The target is a sulfite oxidase-like oxidoreductase from Streptomyces, possibly just one domain of the enzyme. Its binding site spans loops, strands and helices, and is rich in aromatic side chains with charged residues among them.

Target: MGDGAGEIFPWRCAHRRSFDELSALPGVTVETDLHCASGTTSTDHEFFGIAAGTILDLAPPAPEVTHVMAWAEYGYSANLRLADFTSERTVLATHHGGEPLTVEHGFPLCLVVPHLYGYKGPKWLRAIEYMTADRRGFWEERGYHNIADPWTEQRHSYQEE

Starting design, a 67-residue minibinder: MNEYIDLDEDMEKFEEIMIKFRKKYEEGKLTEKNLEELFKQIDQIGDKEIREEVRKRILARYEEANR

Predicted complex (target, then binder):
Amino acid sequence: MGDGAGEIFPWRCAHRRSFDELSALPGVTVETDLHCASGTTSTDHEFFGIAAGTILDLAPPAPEVTHVMAWAEYGYSANLRLADFTSERTVLATHHGGEPLTVEHGFPLCLVVPHLYGYKGPKWLRAIEYMTADRRGFWEERGYHNIADPWTEQRHSYQEE
Amino acid sequence: MNEYIDLDEDMEKFEEIMIKFRKKYEEGKLTEKNLEELFKQIDQIGDKEIREEVRKRILARYEEANR
Repeated sequence: MGDGAGEIFPWRCAHRRSFDELSALPGVTVETDLHCASGTTSTDHEFFGIAAGTILDLAPPAPEVTHVMAWAEYGYSANLRLADFTSERTVLATHHGGEPLTVEHGFPLCLVVPHLYGYKGPKWLRAIEYMTADRRGFWEERGYHNIADPWTEQRHSYQEE
Repeated sequence: MNEYIDLDEDMEKFEEIMIKFRKKYEEGKLTEKNLEELFKQIDQIGDKEIREEVRKRILARYEEANR
């Protein structure tokens, strides 16, 4: 498993970027609530980091790519539709509230997908893998909804069509 | 479907355990005693597959840190 963001599998050579290289790129600030799949919402968060679209600029996906797998430390993972990953508010965050991330928020790098439940944004992010067919991530395999939209309360996989 | 509350409890325990492990890892203070305490907490996770995965992943990182 490689360090930093990049493609781990299989249609192209892996792209490797260090945390320092990513941190040198221009950043964006995103203000958002965080939605827990258990039904609670934590309000008024501010994240700063690299827009997810920057990853696509650095490592353009093939036209057949439809999804990404976000890989984190300790084998944790979350799958995302490409459109959710590339949303303009999706950020690879390095700071929370103007300070470097705490461990609780994913120090040193966290994926934040504001429009989905929190389990879609892994703490301690290590890699982004482009996929041409969907594969379920850690929680999605274990009873959590594959899409995870809080506004339609897509919390658990039994709610899927 | 009737067990969705247990699933949420397992997710919360998983996150709590991983945060605790990560804090000790980042502080350079992983000890065998700390690892034993985490394994006792892992035993409280209801889902066997989650318990096994968490143990495996924590142990691999602990062994890497001791190289």

The binder's first helix runs past target Tyr144, Trp139, Trp124 and Tyr74, while its third helix meets target Arg142, Tyr74 and Glu73. Every structure and outcome here comes from a prediction model, and nothing is measured in an assay. Each round edits the running best and is compared with it.

## Round 1

The predicted outcome of p.Arg22Leu and p.Arg57Lys for target engagement is a loss. In helix 1, binder Leu22 keeps arginine's nonpolar contacts but cannot make its salt bridge to target Glu73 or its hydrogen bonds to Tyr74 and the Phe107 backbone. In helix 3, binder Lys57 drops a hydrogen bond to the target's Tyr74 backbone. Either sacrifice could matter, and the starting design stays.

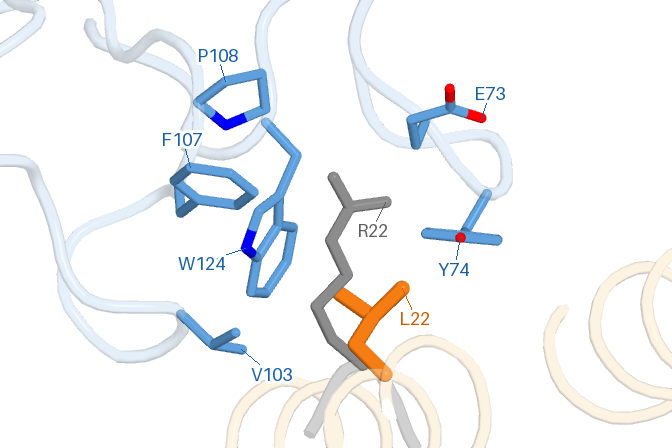
Binder edit p.Arg22Leu near target Glu73, Tyr74 and Trp124, with the old side chain gray, the new one orange and target residues blue. These views use one predicted model apiece and draw its polar contacts as dashes; the text goes by what most predictions agree on, which may be fewer bonds.

## Round 2

It would seem that p.Met11Phe and p.Arg57Asn leave predicted affinity higher. Binder Phe11, in helix 1, inherits methionine's place against target Tyr119, Trp139 and Tyr144, where a rigid ring plausibly suits the aromatic surroundings. Binder Asn57 keeps the hydrogen bond to the target's Tyr74 backbone with a shorter side chain. Both edits carry forward, their contributions unseparated.

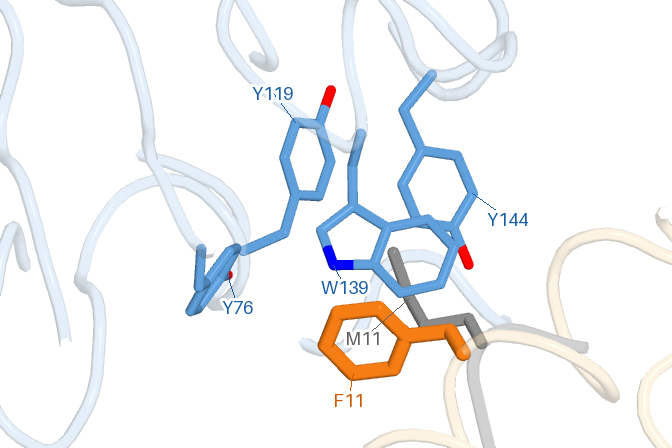
Binder edit p.Met11Phe among target Tyr119, Trp139 and Tyr144.

## Round 3

In the p.Leu7Ile, p.Phe21Ala, p.Glu49Ser and p.Val54Phe variant, the modelled interaction is strengthened. In helix 1, binder Ile7 still meets target Trp139, Gly143 and Tyr144, and little Ala21 still touches Tyr74. Helix 3 gains contacts: binder Ser49 hydrogen-bonds to target Arg142, and Phe54 reaches Tyr74. These may outweigh the hydrogen bonds lost at binder Arg22 and Asn57. All four edits join the running best.

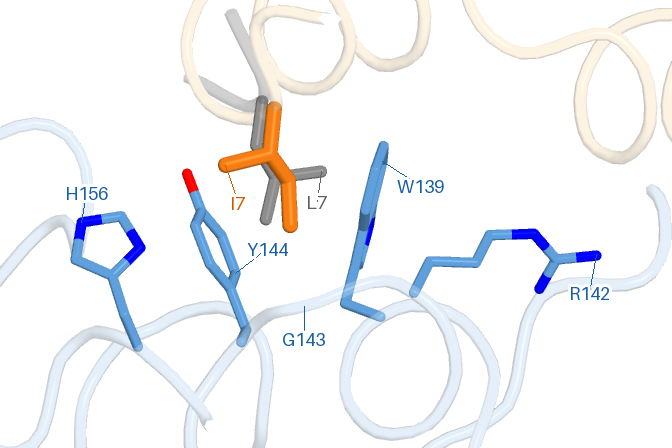
Binder edit p.Leu7Ile beside target Trp139, Gly143 and Tyr144.

## Round 4

With p.Asp8Arg, p.Phe14Tyr, p.Arg22Tyr and p.Glu26Lys, all in helix 1, the predicted outcome is a large loss. The model cannot place the binder reliably, so only the old contacts offer clues. Binder Asp8 and Arg22 had salt bridges to target Arg155 and Glu73, respectively. Neither replacement can keep its bridge, and binder Arg8 could repel target Arg155. The edits are dropped.

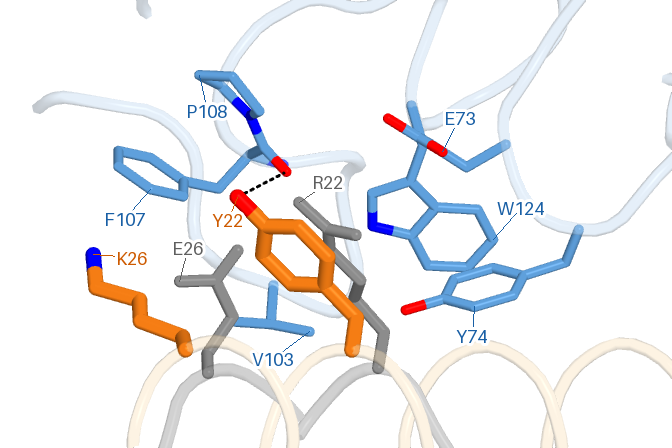
Binder edits p.Arg22Tyr and p.Glu26Lys with target Glu73, Tyr74, Val103 and Phe107.

## Round 5

It would seem that p.Ile7Met and p.Asp10Pro leave predicted affinity far lower. No dependable binding arrangement emerges. Binder Asp10 only grazed target Trp139, but proline lacks the backbone NH a helix relies on and could distort helix 1. Flexible methionine may also sit less well than binder Ile7 against target Trp139 and Tyr144. Neither edit is kept.

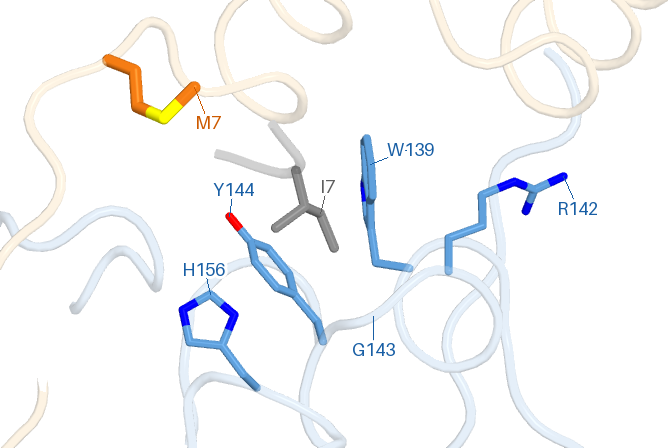
Binder edit p.Ile7Met, laid onto the earlier design's pose, near target Trp139 and Tyr144.

## Round 6

In the p.Phe54Trp and p.Ile58Ala variant, the modelled interaction is greatly weakened. Both helix 3 positions touched target Tyr74. Binder Trp54 still does, but Ala58 falls short, and Met18 and Ala21 lose the ring too. Adding bulk in one place while removing it in another may spoil the fit around this tyrosine. The running best stands.

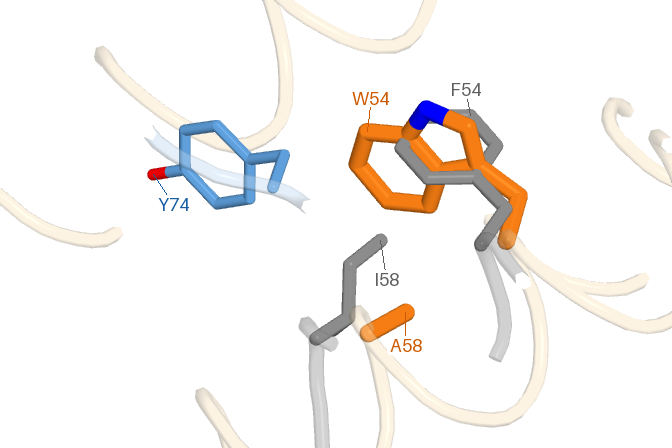
Binder edits p.Phe54Trp and p.Ile58Ala around target Tyr74.

## Round 7

For p.Ser49Ala and p.Glu64Leu, both in helix 3, the computed outcome is a loss. Without a hydroxyl, binder Ala49 cannot hydrogen-bond to target Arg142, while position 64 makes no lasting contact either way. The missing bond is a plausible cause, although hydrogen bonds appear elsewhere and binder Phe54 leaves target Tyr74. Both edits are discarded.

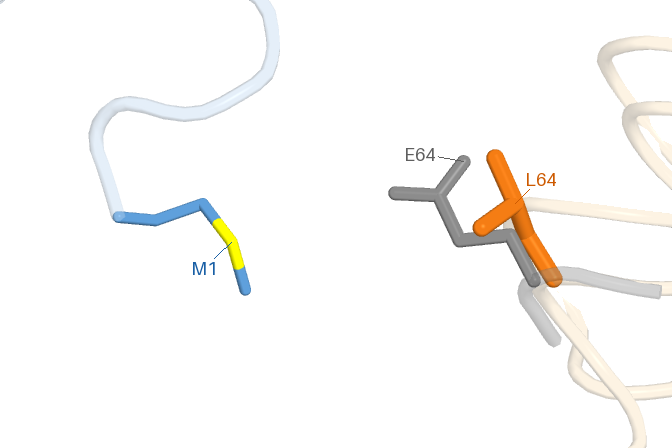
Binder edit p.Glu64Leu with target Met1.

## Round 8

Together, p.Phe11Leu, p.Glu15Lys, p.Met18Phe and p.Arg61Lys appear to leave predicted affinity much lower. Binder Leu11 no longer reaches target Tyr119, and the charge reversal at binder position 15, also in helix 1, breaks a salt bridge to target Lys123. Binder Phe18 touches more of the target and Lys61 keeps the bridge to target Glu73, apparently without compensating. None is retained.

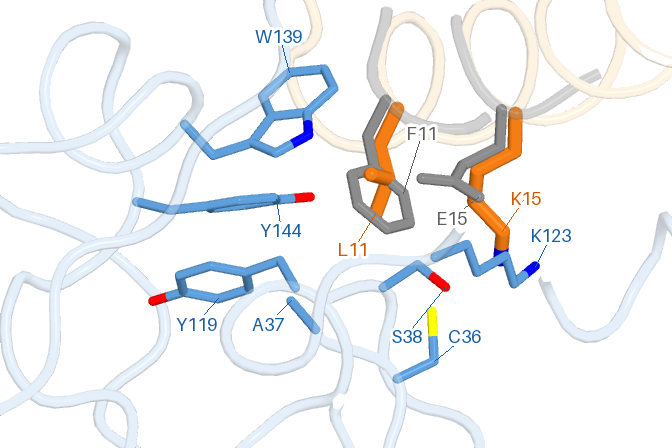
Binder edits p.Phe11Leu and p.Glu15Lys near target Tyr119, Lys123 and Trp139.

## Round 9

In the p.Arg22Asn and p.Ile50Glu variant, the predicted interaction is severely weakened. The binder's placement becomes uncertain. Its Ile50, in helix 3, lay against target Phe138, Trp139 and Arg142, and burying a carboxylate beside those rings is probably costly. Binder Asn22 also lacks the charge that paired with target Glu73. The running best is unchanged.

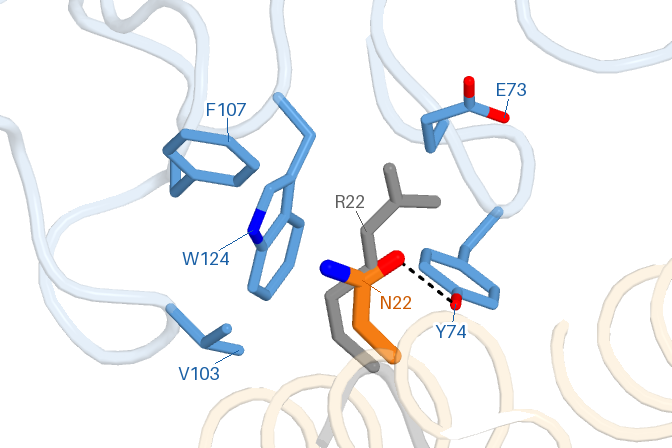
Binder edit p.Arg22Asn with target Glu73, Tyr74 and Trp124.

## Round 10

The predicted outcome of p.Phe14Tyr and p.Tyr25Thr is essentially no change. In helix 1, binder Tyr14 keeps phenylalanine's contacts with target Tyr76, Phe138 and Trp139, so the extra hydroxyl seems tolerated and is unlikely to explain round 4 alone. Binder Thr25 turns a glancing contact with target Tyr74 into a hydrogen bond, but Phe54 loses touch with that ring. The edits are not adopted.

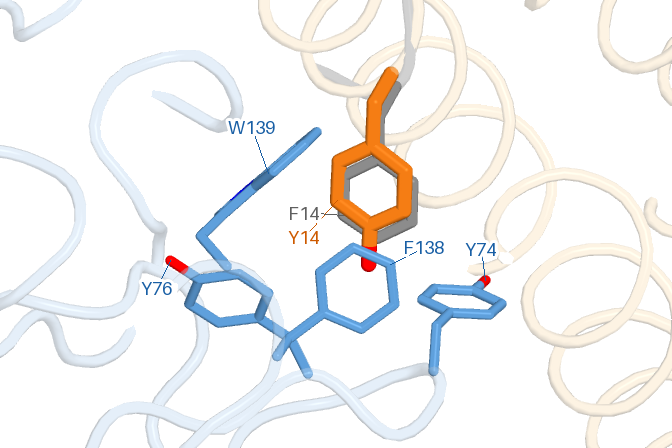
Binder edit p.Phe14Tyr among target Tyr76, Phe138 and Trp139.

## Round 11

It would seem that p.Met1Asn and p.Arg22Ser leave predicted affinity higher. Binder position 1, in the terminal loop, stays clear of the target. Binder Ser22 gives up the salt bridge to target Glu73 but hydrogen-bonds to Tyr74 and Trp124, and binder Asn57 regains its bond to the Tyr74 backbone. A small hydroxyl-bearing side chain may fit these rings especially well, though its effect is not isolated. Both edits carry forward.

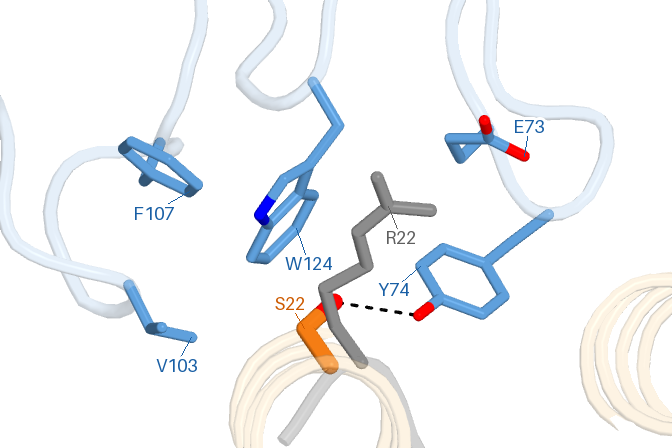
Binder edit p.Arg22Ser beside target Glu73, Tyr74 and Trp124.

## Round 12

In the p.Ala21Phe and p.Asn57Met variant, the modelled interaction is much weaker. Both binder residues still touch target Tyr74, but Met57 cannot replace asparagine's hydrogen bond to its backbone. Restoring phenylalanine at binder position 21 might also cause crowding now that Phe54 shares that tyrosine. Both edits are set aside.

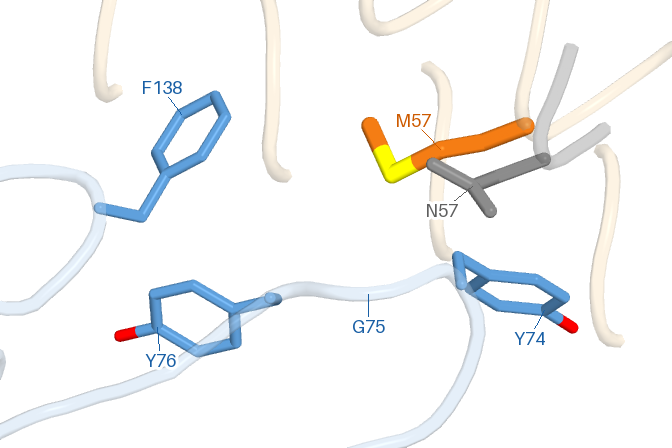
Binder edit p.Asn57Met near target Tyr74 and Gly75.

## Round 13

The computed outcome of p.Phe11His, p.Phe14Leu, p.Ile50Phe and p.Asn57Phe is a large loss. Binder His11 hydrogen-bonds to target Tyr144 but loses Cys36 and Tyr119, while binder Leu14 retains only target Trp139. In helix 3, binder Phe50 loses target Phe138, and Phe57 forfeits the backbone bond to target Tyr74. Poorer coverage of the aromatic surface probably contributes. Nothing carries forward.

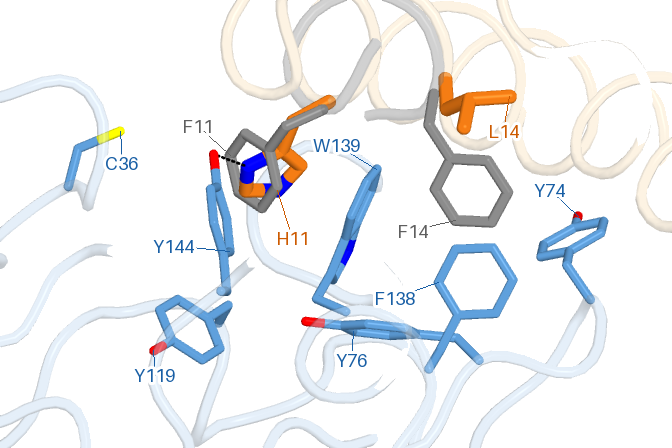
Binder edits p.Phe11His and p.Phe14Leu among target Tyr76, Tyr119, Trp139 and Tyr144.

## Round 14

Combined, p.Glu15Lys, p.Ser22Asp, p.Lys23Tyr and p.Phe54Leu seem to leave predicted affinity far lower. The model finds no convincing placement. Binder Lys15 would face the like charge of target Lys123, and Asp22 would bring a negative charge near target Glu73. The other edits alter residues that touched target Val103 and Tyr74, so the cause remains open. The running best holds.

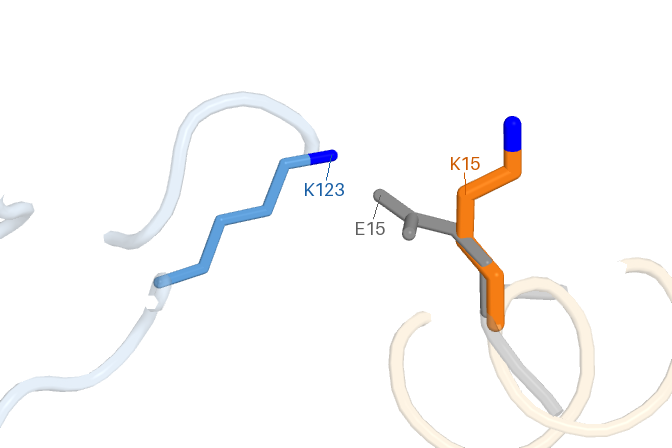
Binder edit p.Glu15Lys, laid onto the earlier design's pose, beside target Lys123.

## Round 15

In the p.Asn2Arg, p.Phe11Pro, p.Glu16Lys and p.Glu53Asp variant, the predicted interaction is sharply weakened. Binder Pro11 keeps only target Trp139 and may bend helix 1, as neighbouring Ile7 and Asp8 also shed contacts. In helix 3, the shorter binder Asp53 loses glutamate's salt bridge to target Arg142. Binder positions 2 and 16 remain off the interface. All four edits are dropped.

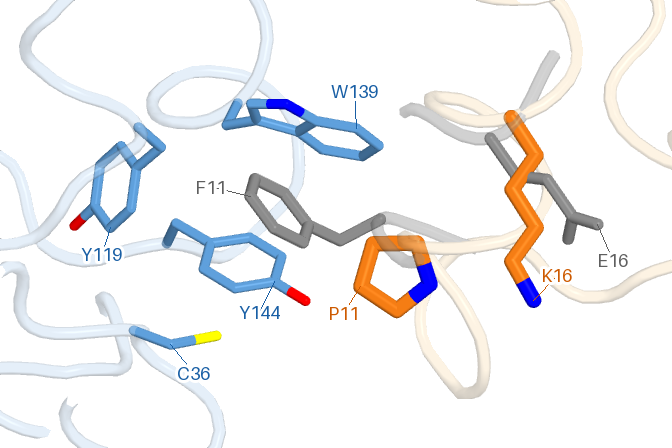
Binder edits p.Phe11Pro and p.Glu16Lys with target Tyr119, Trp139 and Tyr144.

## Round 16

For p.Glu16Lys and p.Arg61Lys, the predicted outcome is about the same engagement. Binder position 16 still makes no lasting contact. In helix 3, binder Lys61 loses arginine's hydrogen bond to target Tyr74 but preserves the salt bridge to Glu73, suggesting that either positive side chain serves. The running best stays.

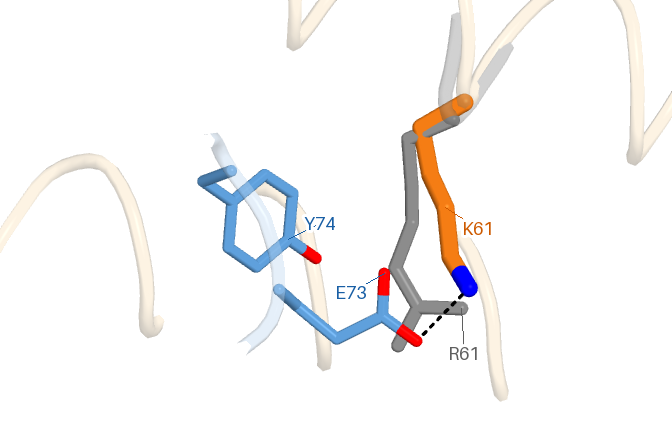
Binder edit p.Arg61Lys beside target Glu73 and Tyr74.

## Round 17

It would seem that p.Met18Gln and p.Glu26Arg, both in helix 1, leave predicted affinity much lower. Binder Gln18 still touches target Tyr74 and Trp124, but a polar amide may suit those rings less than methionine does. Binder Arg26 trades contact with target Val103 for a hydrogen bond to the Phe107 backbone, while binder Ser22 and Asn57 lose bonds to target Tyr74. Neither edit survives.

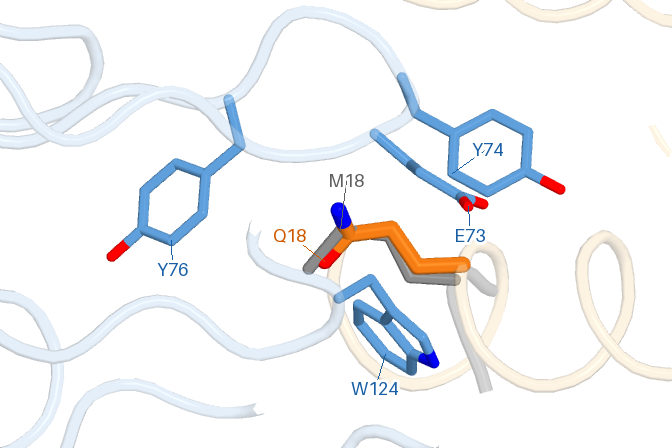
Binder edit p.Met18Gln near target Tyr74 and Trp124.

## Round 18

In the p.Ser22Gly and p.Ile50Phe variant, the modelled interaction is greatly weakened. Binder Gly22 loses serine's hydrogen bonds to target Tyr74 and Trp124, and glycine also tends to loosen helices. Binder Phe50 no longer meets target Arg142 and may displace Phe14, which loses target Phe138. Both edits are discarded.

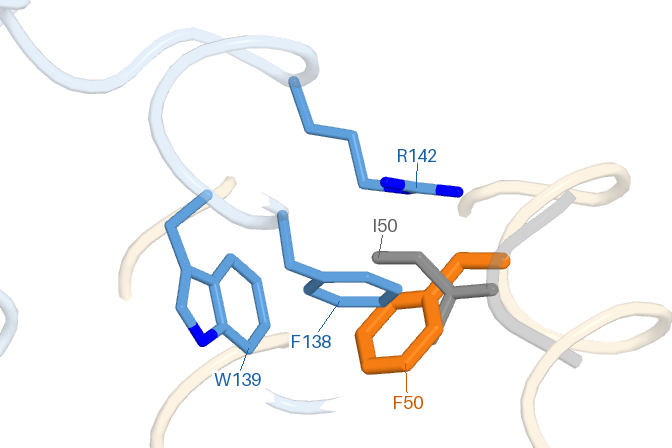
Binder edit p.Ile50Phe against target Phe138, Trp139 and Arg142.

## What the target wants

The best design overall is the one from round 11, which combines the edits of rounds 2, 3 and 11. It is predicted to bind far better than the start, with a confidently modelled interface.

Final design: NNEYIDIDEDFEKFEEIMIKASKKYEEGKLTEKNLEELFKQIDQIGDKSIREEFRKNILARYEEANR

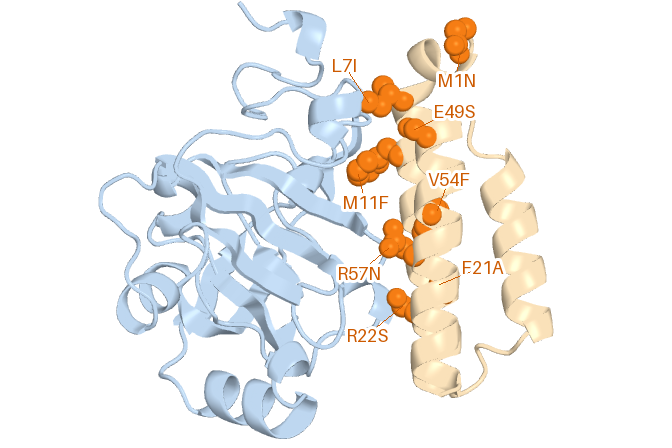
The final complex, with the target pale blue, the binder pale orange and side chains that differ from the start as orange spheres.

Because edits came in groups, preferences at single positions are inferences. The predictions favor a nonpolar face over the target's aromatic patch around Trp139: binder Ile7, Phe11, an aromatic ring at 14, and Ile50. Around target Tyr74, they favor binder Met18, Phe54 and Ile58, a small residue at 21, and hydrogen bonds from Ser22 and Asn57. Polarity alone seems insufficient at binder position 22, since variants carrying asparagine or aspartate there fare poorly.

Around these contacts, the predictions favor matched charges: binder Asp8 with target Arg155, binder Glu15 with target Lys123, binder Glu53 (supported by Ser49) with target Arg142, and arginine or lysine at binder position 61 with target Glu73.

They disfavor reversing those charges, putting proline or glycine in helix 1, placing polar groups at binder positions 18 and 50, and replacing binder Ser22 or Asn57 with residues whose side chains cannot hydrogen-bond.